# Nanobody design against a DUF5082 domain protein

Target, a DUF5082 domain-containing protein from Bacillota: MTEKEYIIHQLYNDISNLENQLRDNHEKIARLKKAESGISNELSELVDHKPLVFDPELTSYTWQGKYAEMFLDIRNGINYAYTGIIQQTEDLLNDISRKISELEAMNTSISNTISSKRSQLAHLKA

Starting nanobody (VHH): QVQLVESGGGLVQVGGSLRLSCVVSGSSYGGYIIGWYRQAPGKRREMVADILISGNTKYAGSVKGRFTISRDNAKKTSYLQMNNVKPEDTGVYYCRLISGGSYWGQGTQVTVSS

Structure prediction before any mutation:
Amino acid sequence: MTEKEYIIHQLYNDISNLENQLRDNHEKIARLKKAESGISNELSELVDHKPLVFDPELTSYTWQGKYAEMFLDIRNGINYAYTGIIQQTEDLLNDISRKISELEAMNTSISNTISSKRSQLAHLKA
Amino acid sequence: QVQLVESGGGLVQVGGSLRLSCVVSGSSYGGYIIGWYRQAPGKRREMVADILISGNTKYAGSVKGRFTISRDNAKKTSYLQMNNVKPEDTGVYYCRLISGGSYWGQGTQVTVSS
């Protein structure tokens, strides 16, 4: 096998491996986008239904004394936990977005490398 | 204090195009969901399009293929490109941001005339 024939063989193998990696990354991005969409629907539901935590409103006309204080404490604890869940959900969306961005950047780099290797291959075969 | 200001509404002919803008001001731009909603007279406010910080989008079936949502994070702005508009697209269009809570704009009127 000549030096030129060896280099051509390696370029074909490199391009094939890079094309497989591109495909695999596109599949990962698609799965992440599907998860992101589903989680965003849940976040929207959480935000939309948060006001229901305060329904009905406890006022001096409705409830008084020690039992009213107990219900307000419980309701405040529920509100705190609810806010925490919203924050955790937002953190997860940010993590997914960051991972998508990383994979897209990797695919741009892979695509540029494939183009360079195809150009080199064409030159060697001329 | 987050404020959302919609603009670009107005009168548009059936089959025409219109571009809505939503400028977000205040300390909380970086929202996880930016959406456009609309409300026709006598109807409930309905979702039109959502865009996530990643650029992932979702559309109501009634506008899919005709409307495009986008965002420009550097300008803190979301856009709704409305193409091939129909009479049923008439209504008040609201921008929404979900970032720690829900924030709404005041709305911009879109009227589709025959």

The site lay on the target's helices, spanning residues from Lys33 to Asp48 and from Ile86 to Ile100. The nanobody met it with all three CDRs, and its CDR3 residue Arg96 formed a salt bridge with target Asp48. Numbering is sequential along each chain and follows no antibody scheme.

All structures and binding effects here were computed, not measured, and may be mistaken. Each mutant was compared with the parent sequence, meaning the best design up to that point.

## The CDR3 backbone and the CDR2 loop

G100H replaced a CDR3 glycine whose backbone hydrogen-bonded to target Glu90. Predicted affinity fell sharply, and the mutant could not be docked reliably. Glycine allows close approach and unusual backbone angles, either of which a histidine may have prevented.

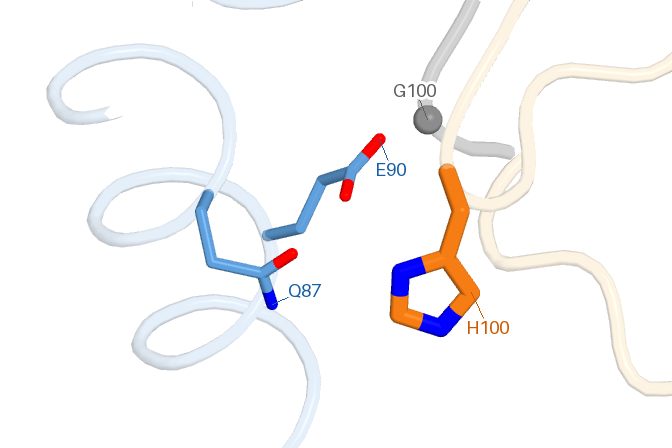
G100H near target Gln87 and Glu90, with the old side chain in gray, the new one in orange and target residues in blue. Throughout, dashed lines are the polar contacts of just the one model drawn; the description keeps to bonds found in a majority of the models.

I53D changed a CDR2 isoleucine that only grazed target Ser97. The mutant scored far below the parent sequence, with no dependable binding mode. A charged group is costly to shield from water, and this one may also have been repelled by nearby target Glu36.

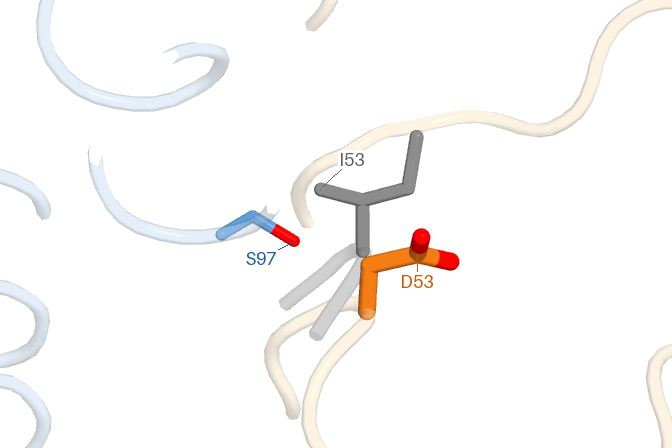
I53D beside target Ser97.

S54D altered the next CDR2 residue, a serine that hydrogen-bonded to target Glu36 and lay against target Ser97. Predicted binding was greatly reduced, and the model settled on no clear complex. Aspartate probably could not replace the small hydroxyl donor, and it would have set one negative charge against another.

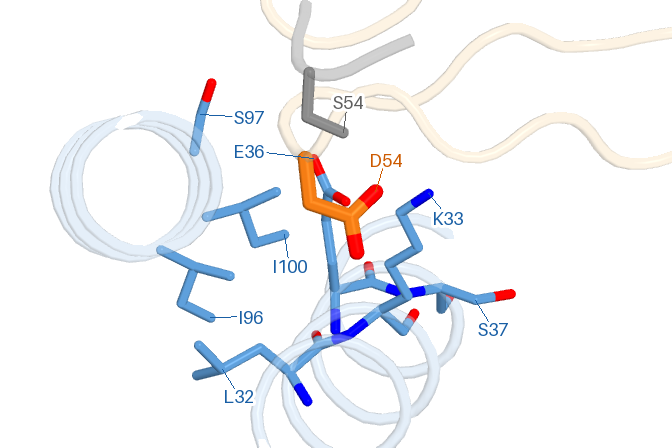
S54D laid onto the parent's pose, among target residues including Lys33, Glu36, Ser97 and Ile100.

I53L swapped the isoleucine that brushed target Ser97 for its isomer. Predicted affinity increased. Leu53 packed against target Asn94 and Ser97, while binder Ser54 gained a backbone hydrogen bond to target Glu36 and contact with target Ile100. Moving the branch point one carbon outward seems to have seated the loop better. This mutant became the parent sequence.

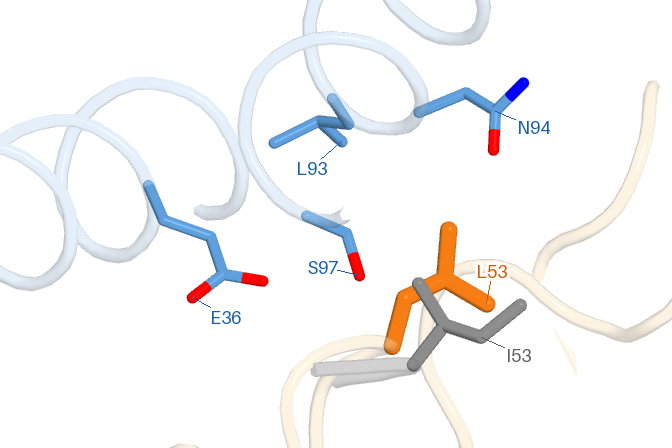
I53L with target Glu36, Leu93, Asn94 and Ser97.

## Contacts around target Glu90, Val47 and Glu36

Y32G removed the CDR1 tyrosine ring that rested on target Glu90. The mutant was expected to be a much weaker binder and had no trustworthy pose. The change probably took away a broad packing surface and loosened the loop as well.

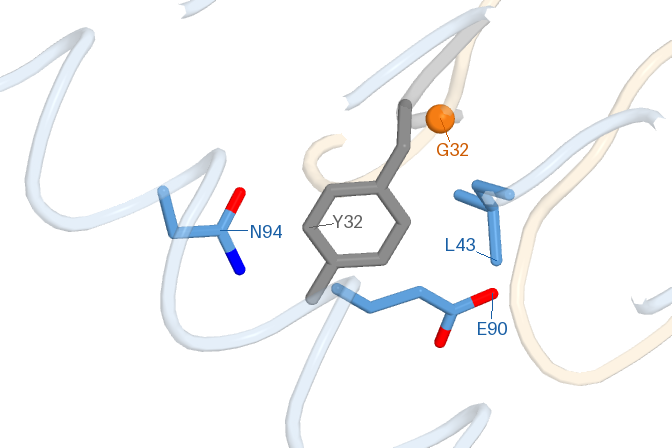
Y32G near target Leu43, Glu90 and Asn94.

G100L put a branched hydrophobic side chain on the CDR3 glycine that bonded to target Glu90 through its backbone. Predicted affinity decreased steeply, and the placement of the nanobody became uncertain. Leucine fared like histidine, suggesting a problem with side-chain bulk or backbone shape more than polarity.

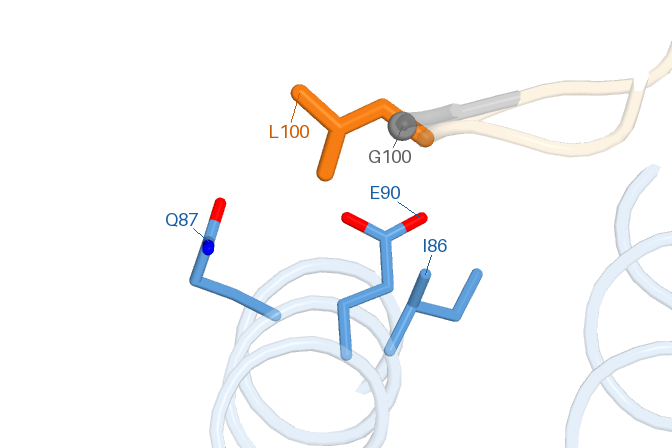
G100L beside target Ile86, Gln87 and Glu90.

S102P changed a CDR3 serine in marginal contact with target Val47. Predicted binding was essentially unchanged. Pro102 packed on that valine and binder Arg96 gained a hydrogen bond to target Ser44, but these contacts brought no clear benefit. The change was not carried forward.

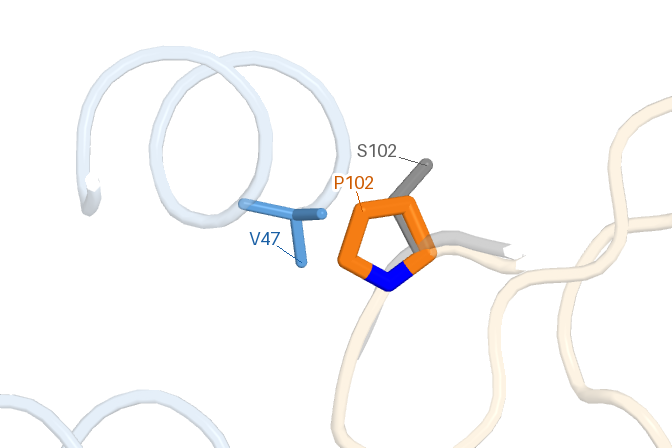
S102P next to target Val47.

S54N replaced the CDR2 serine that now bonded to target Glu36 through both side chain and backbone, and packed on target Ser97 and Ile100. This mutant scored well below the parent sequence, by a wide margin, and yielded no reliable complex. Asparagine is neutral and can donate hydrogen bonds, so charge alone could not explain both results at this position. Serine's small size and hydroxyl geometry probably mattered.

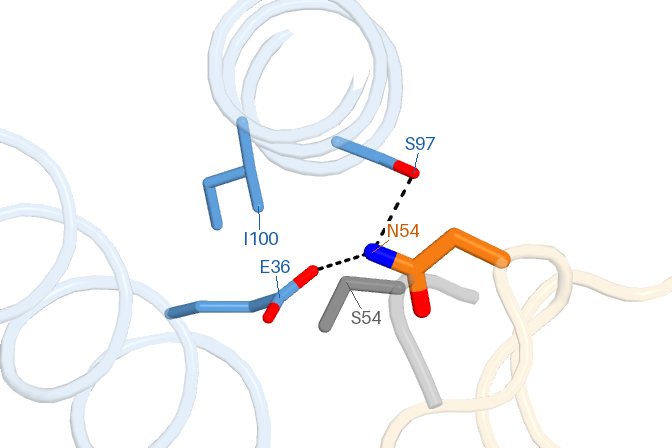
S54N with target Glu36, Ser97 and Ile100.

## CDR3 between the helices

G100M placed a flexible side chain on the glycine whose backbone met target Glu90. Predicted binding was strongly reduced. Met100 kept the backbone hydrogen bond and packed on target Ile86, Gln87 and Glu90, and binder Ile98 reached target Val47. In CDR2, however, Ser54 lost its backbone bond to target Glu36. Making room for a side chain may have strained the loop or shifted the whole nanobody, at a cost the added contacts did not repay.

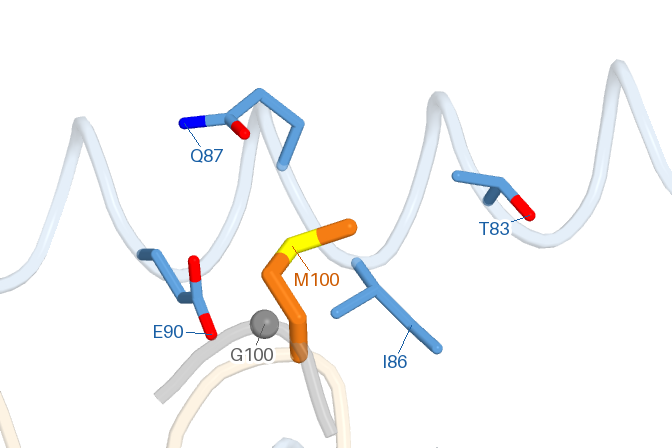
G100M against target Thr83, Ile86, Gln87 and Glu90.

I98N made a polar residue of the CDR3 isoleucine that packed on target Leu43 and Ser44. Predicted affinity dropped a long way, and no convincing pose emerged. An amide probably suited the nonpolar surface of the target leucine poorly.

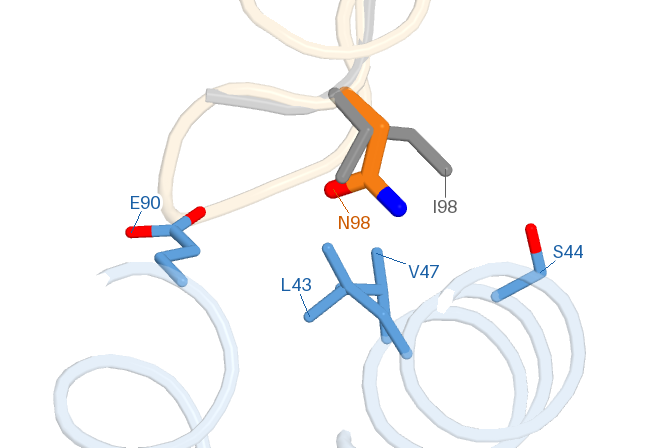
I98N laid onto the parent's pose, with target Leu43, Ser44, Val47 and Glu90.

I98M offered the same target pair, Leu43 and Ser44, an unbranched hydrophobic side chain. The result was expected to be a far weaker binder. Met98 touched target Ser44 but not Leu43, and binder Ser54 lost its backbone bond to target Glu36. Hydrophobicity alone was apparently insufficient without isoleucine's compact, branched shape.

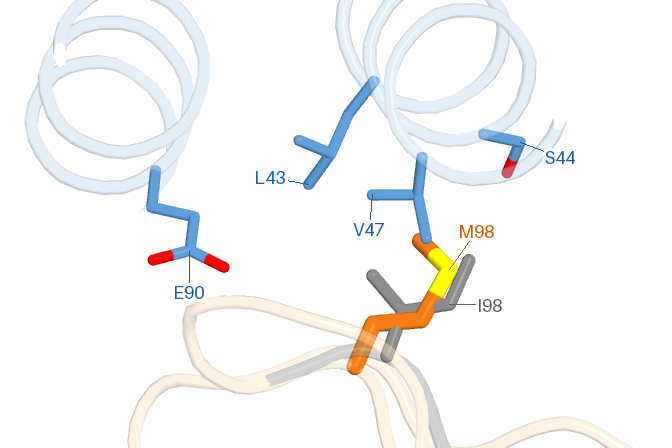
I98M near target Leu43, Ser44, Val47 and Glu90.

S102N put an amide in place of the serine that skimmed target Val47. The mutant scored about level with the parent sequence. Asn102 and binder Ile98 both packed on target Val47, binder Tyr32 met target Leu93, and binder Arg96 bonded to target Ser44. As with proline, the extra contacts made little difference, suggesting a tolerant position at the rim. Ser102 was retained.

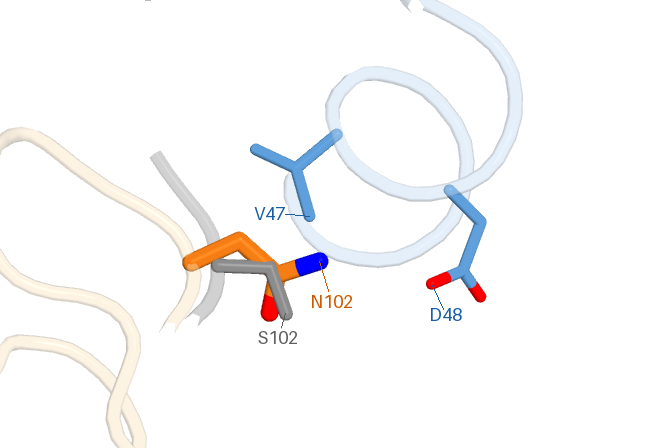
S102N beside target Val47 and Asp48.

## CDR2 over target Glu36 and Ser40

L52G stripped the side chain from a CDR2 leucine that lay across target Glu36 and Ser40. Predicted affinity fell heavily, with no well-defined complex. The change probably left a gap against the helix and made the loop more mobile.

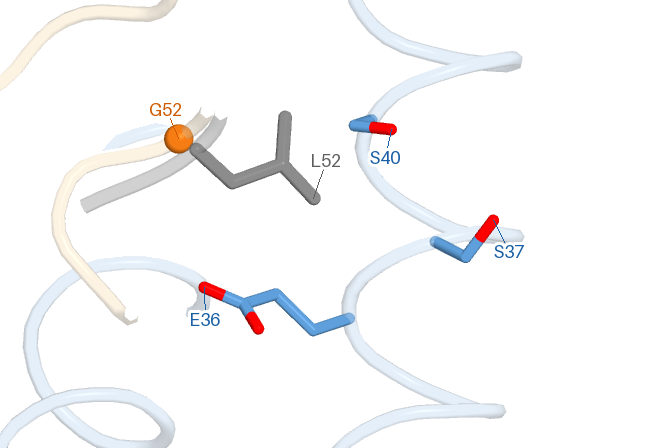
L52G laid onto the parent's pose, with target Glu36, Ser37 and Ser40.

L52T gave the position covering target Glu36 and Ser40 a shorter, partly polar side chain. Predicted binding was again much reduced, and docking was inconclusive. Threonine may have lacked the reach to cover that surface. Even polar target residues present carbon atoms that a leucine can pack against.

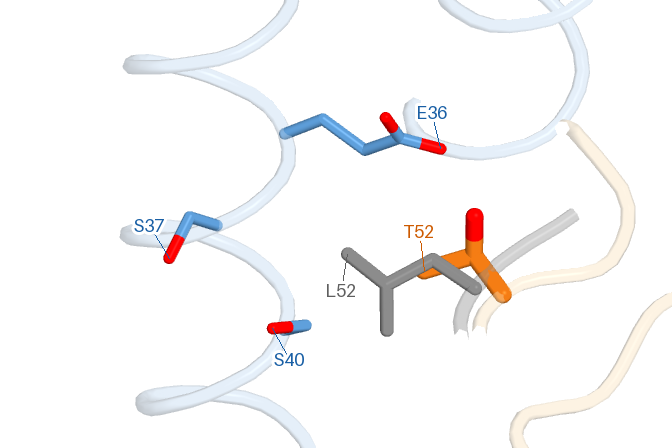
L52T laid onto the parent's pose, facing target Glu36, Ser37 and Ser40.

L52Y exchanged that leucine, on target Glu36 and Ser40, for a large aromatic residue. It scored far below the parent sequence and could not be placed with confidence. With both smaller and larger residues disfavored, the space appeared closely matched to leucine.

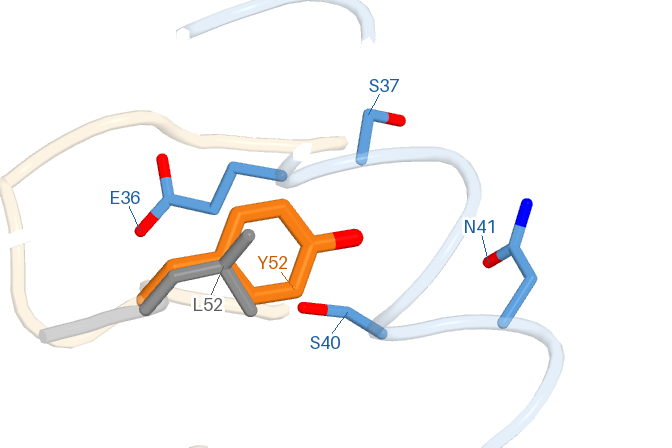
L52Y near target Glu36, Ser37, Ser40 and Asn41.

## CDR3 and CDR2 side chains along the helices

I98E introduced a negative charge where the CDR3 isoleucine met target Leu43 and Ser44. Predicted affinity decreased greatly, and the binding mode was left unresolved. Besides giving up nonpolar packing, the glutamate may have been repelled by target Asp48 and Glu90.

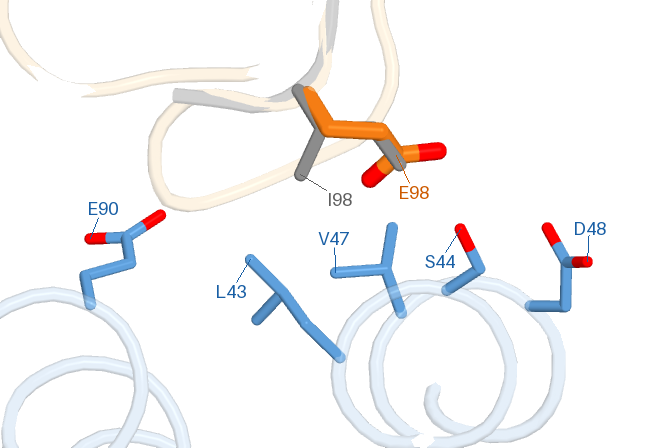
I98E laid onto the parent's pose, with target Leu43, Ser44, Val47, Asp48 and Glu90.

L53Y enlarged the CDR2 leucine that packed on target Asn94 and Ser97. This mutant was expected to bind much more weakly. Tyr53 made only slight contact with target Ser97, and binder Ser54 lost its backbone bond to target Glu36 and its contact with target Ile100. Binder Tyr32 did gain packing on target Asn94. The new ring seemingly could not sit where leucine had, which undid the CDR2 contacts that came with I53L.

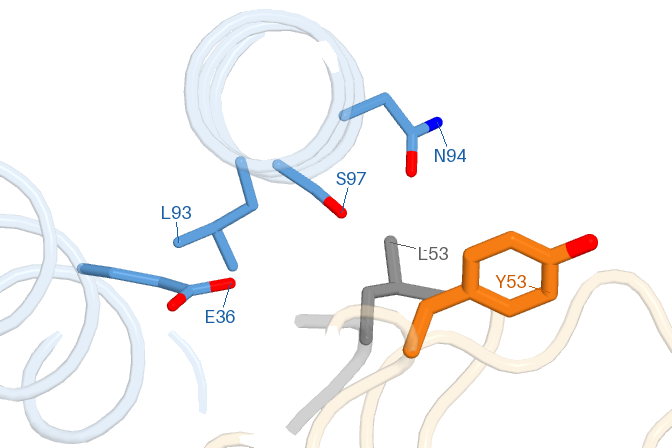
L53Y with target Glu36, Leu93, Asn94 and Ser97.

I98H set an imidazole ring in place of the isoleucine on target Leu43 and Ser44. Predicted affinity fell markedly. Like methionine, His98 kept contact with target Ser44 and lost it with Leu43. All the substitutions at this position were consistent with a need for a closely fitting aliphatic group against that leucine.

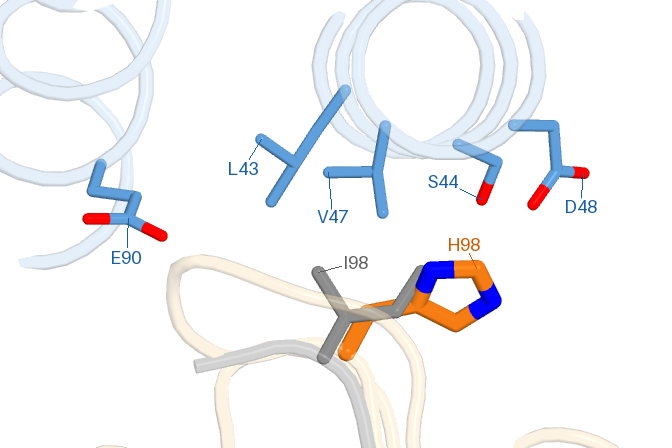
I98H among target Leu43, Ser44, Val47, Asp48 and Glu90.

K58R changed a CDR2 lysine that hydrogen-bonded to target Ser40 and Asn41. Predicted binding was improved. Arg58 kept the bond to Asn41 and traded the one to Ser40 for bonds to the side chain and backbone of target Ser37. Binder Tyr32 gained packing on target Leu43, Leu93 and Asn94, while binder Asn56 lost its bond to target Glu36. The guanidinium group can donate hydrogen bonds in several directions, which probably let it bridge neighboring turns of the helix. The change was carried forward.

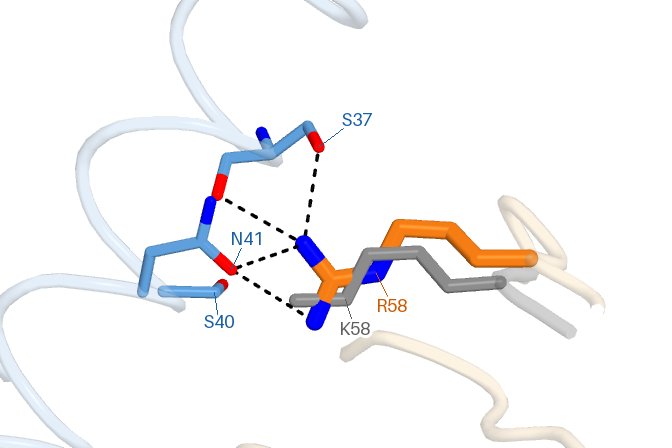
K58R with target Ser37, Ser40 and Asn41.

## The resulting interface

The best design overall was I53L/K58R. It scored far above the starting nanobody, and its interface was modelled with confidence.

Final sequence: QVQLVESGGGLVQVGGSLRLSCVVSGSSYGGYIIGWYRQAPGKRREMVADILLSGNTRYAGSVKGRFTISRDNAKKTSYLQMNNVKPEDTGVYYCRLISGGSYWGQGTQVTVSS

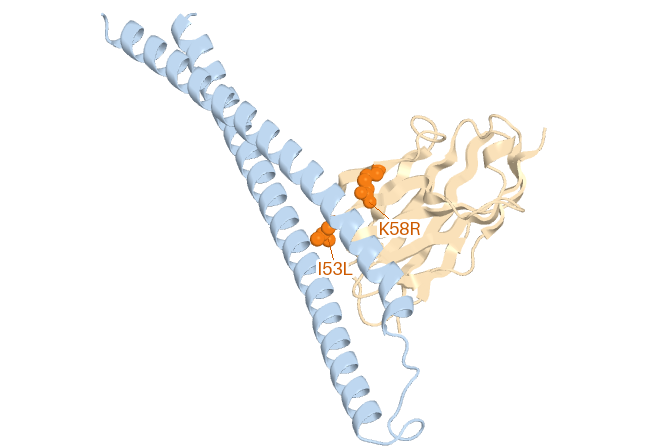
The whole final complex, with the target in pale blue, the binder in pale orange and the side chains that differ from the start as orange spheres.

## What the target wants from a binder

In CDR2, the predictions favored medium-sized aliphatic side chains: Leu52 over target Glu36, Ser37 and Ser40, and Leu53 against target Asn94 and Ser97. They also favored a small hydroxyl donor, Ser54, at target Glu36, and a long donor, Arg58, reaching target Ser37 and Asn41.

In CDR1, they favored keeping the ring of Tyr32, which ended up against target Leu43, Glu90, Leu93 and Asn94. In CDR3, they favored the branched Ile98 on target Leu43, Ser44 and Val47, and glycine at position 100, with its backbone bonded to target Glu90. Binder Ile33, Asn56 and Arg96 also contacted the target but were never varied, and position 102 tolerated both replacements tried.

The predictions argued against acidic residues at binder positions 53, 54 and 98, large rings at 52, 53 and 98, shrinking 32 or 52, enlarging 54, and adding bulk at 100. Extra contacts did not by themselves raise predicted affinity. The favored changes were conservative ones that refined shape and hydrogen bonding in CDR2.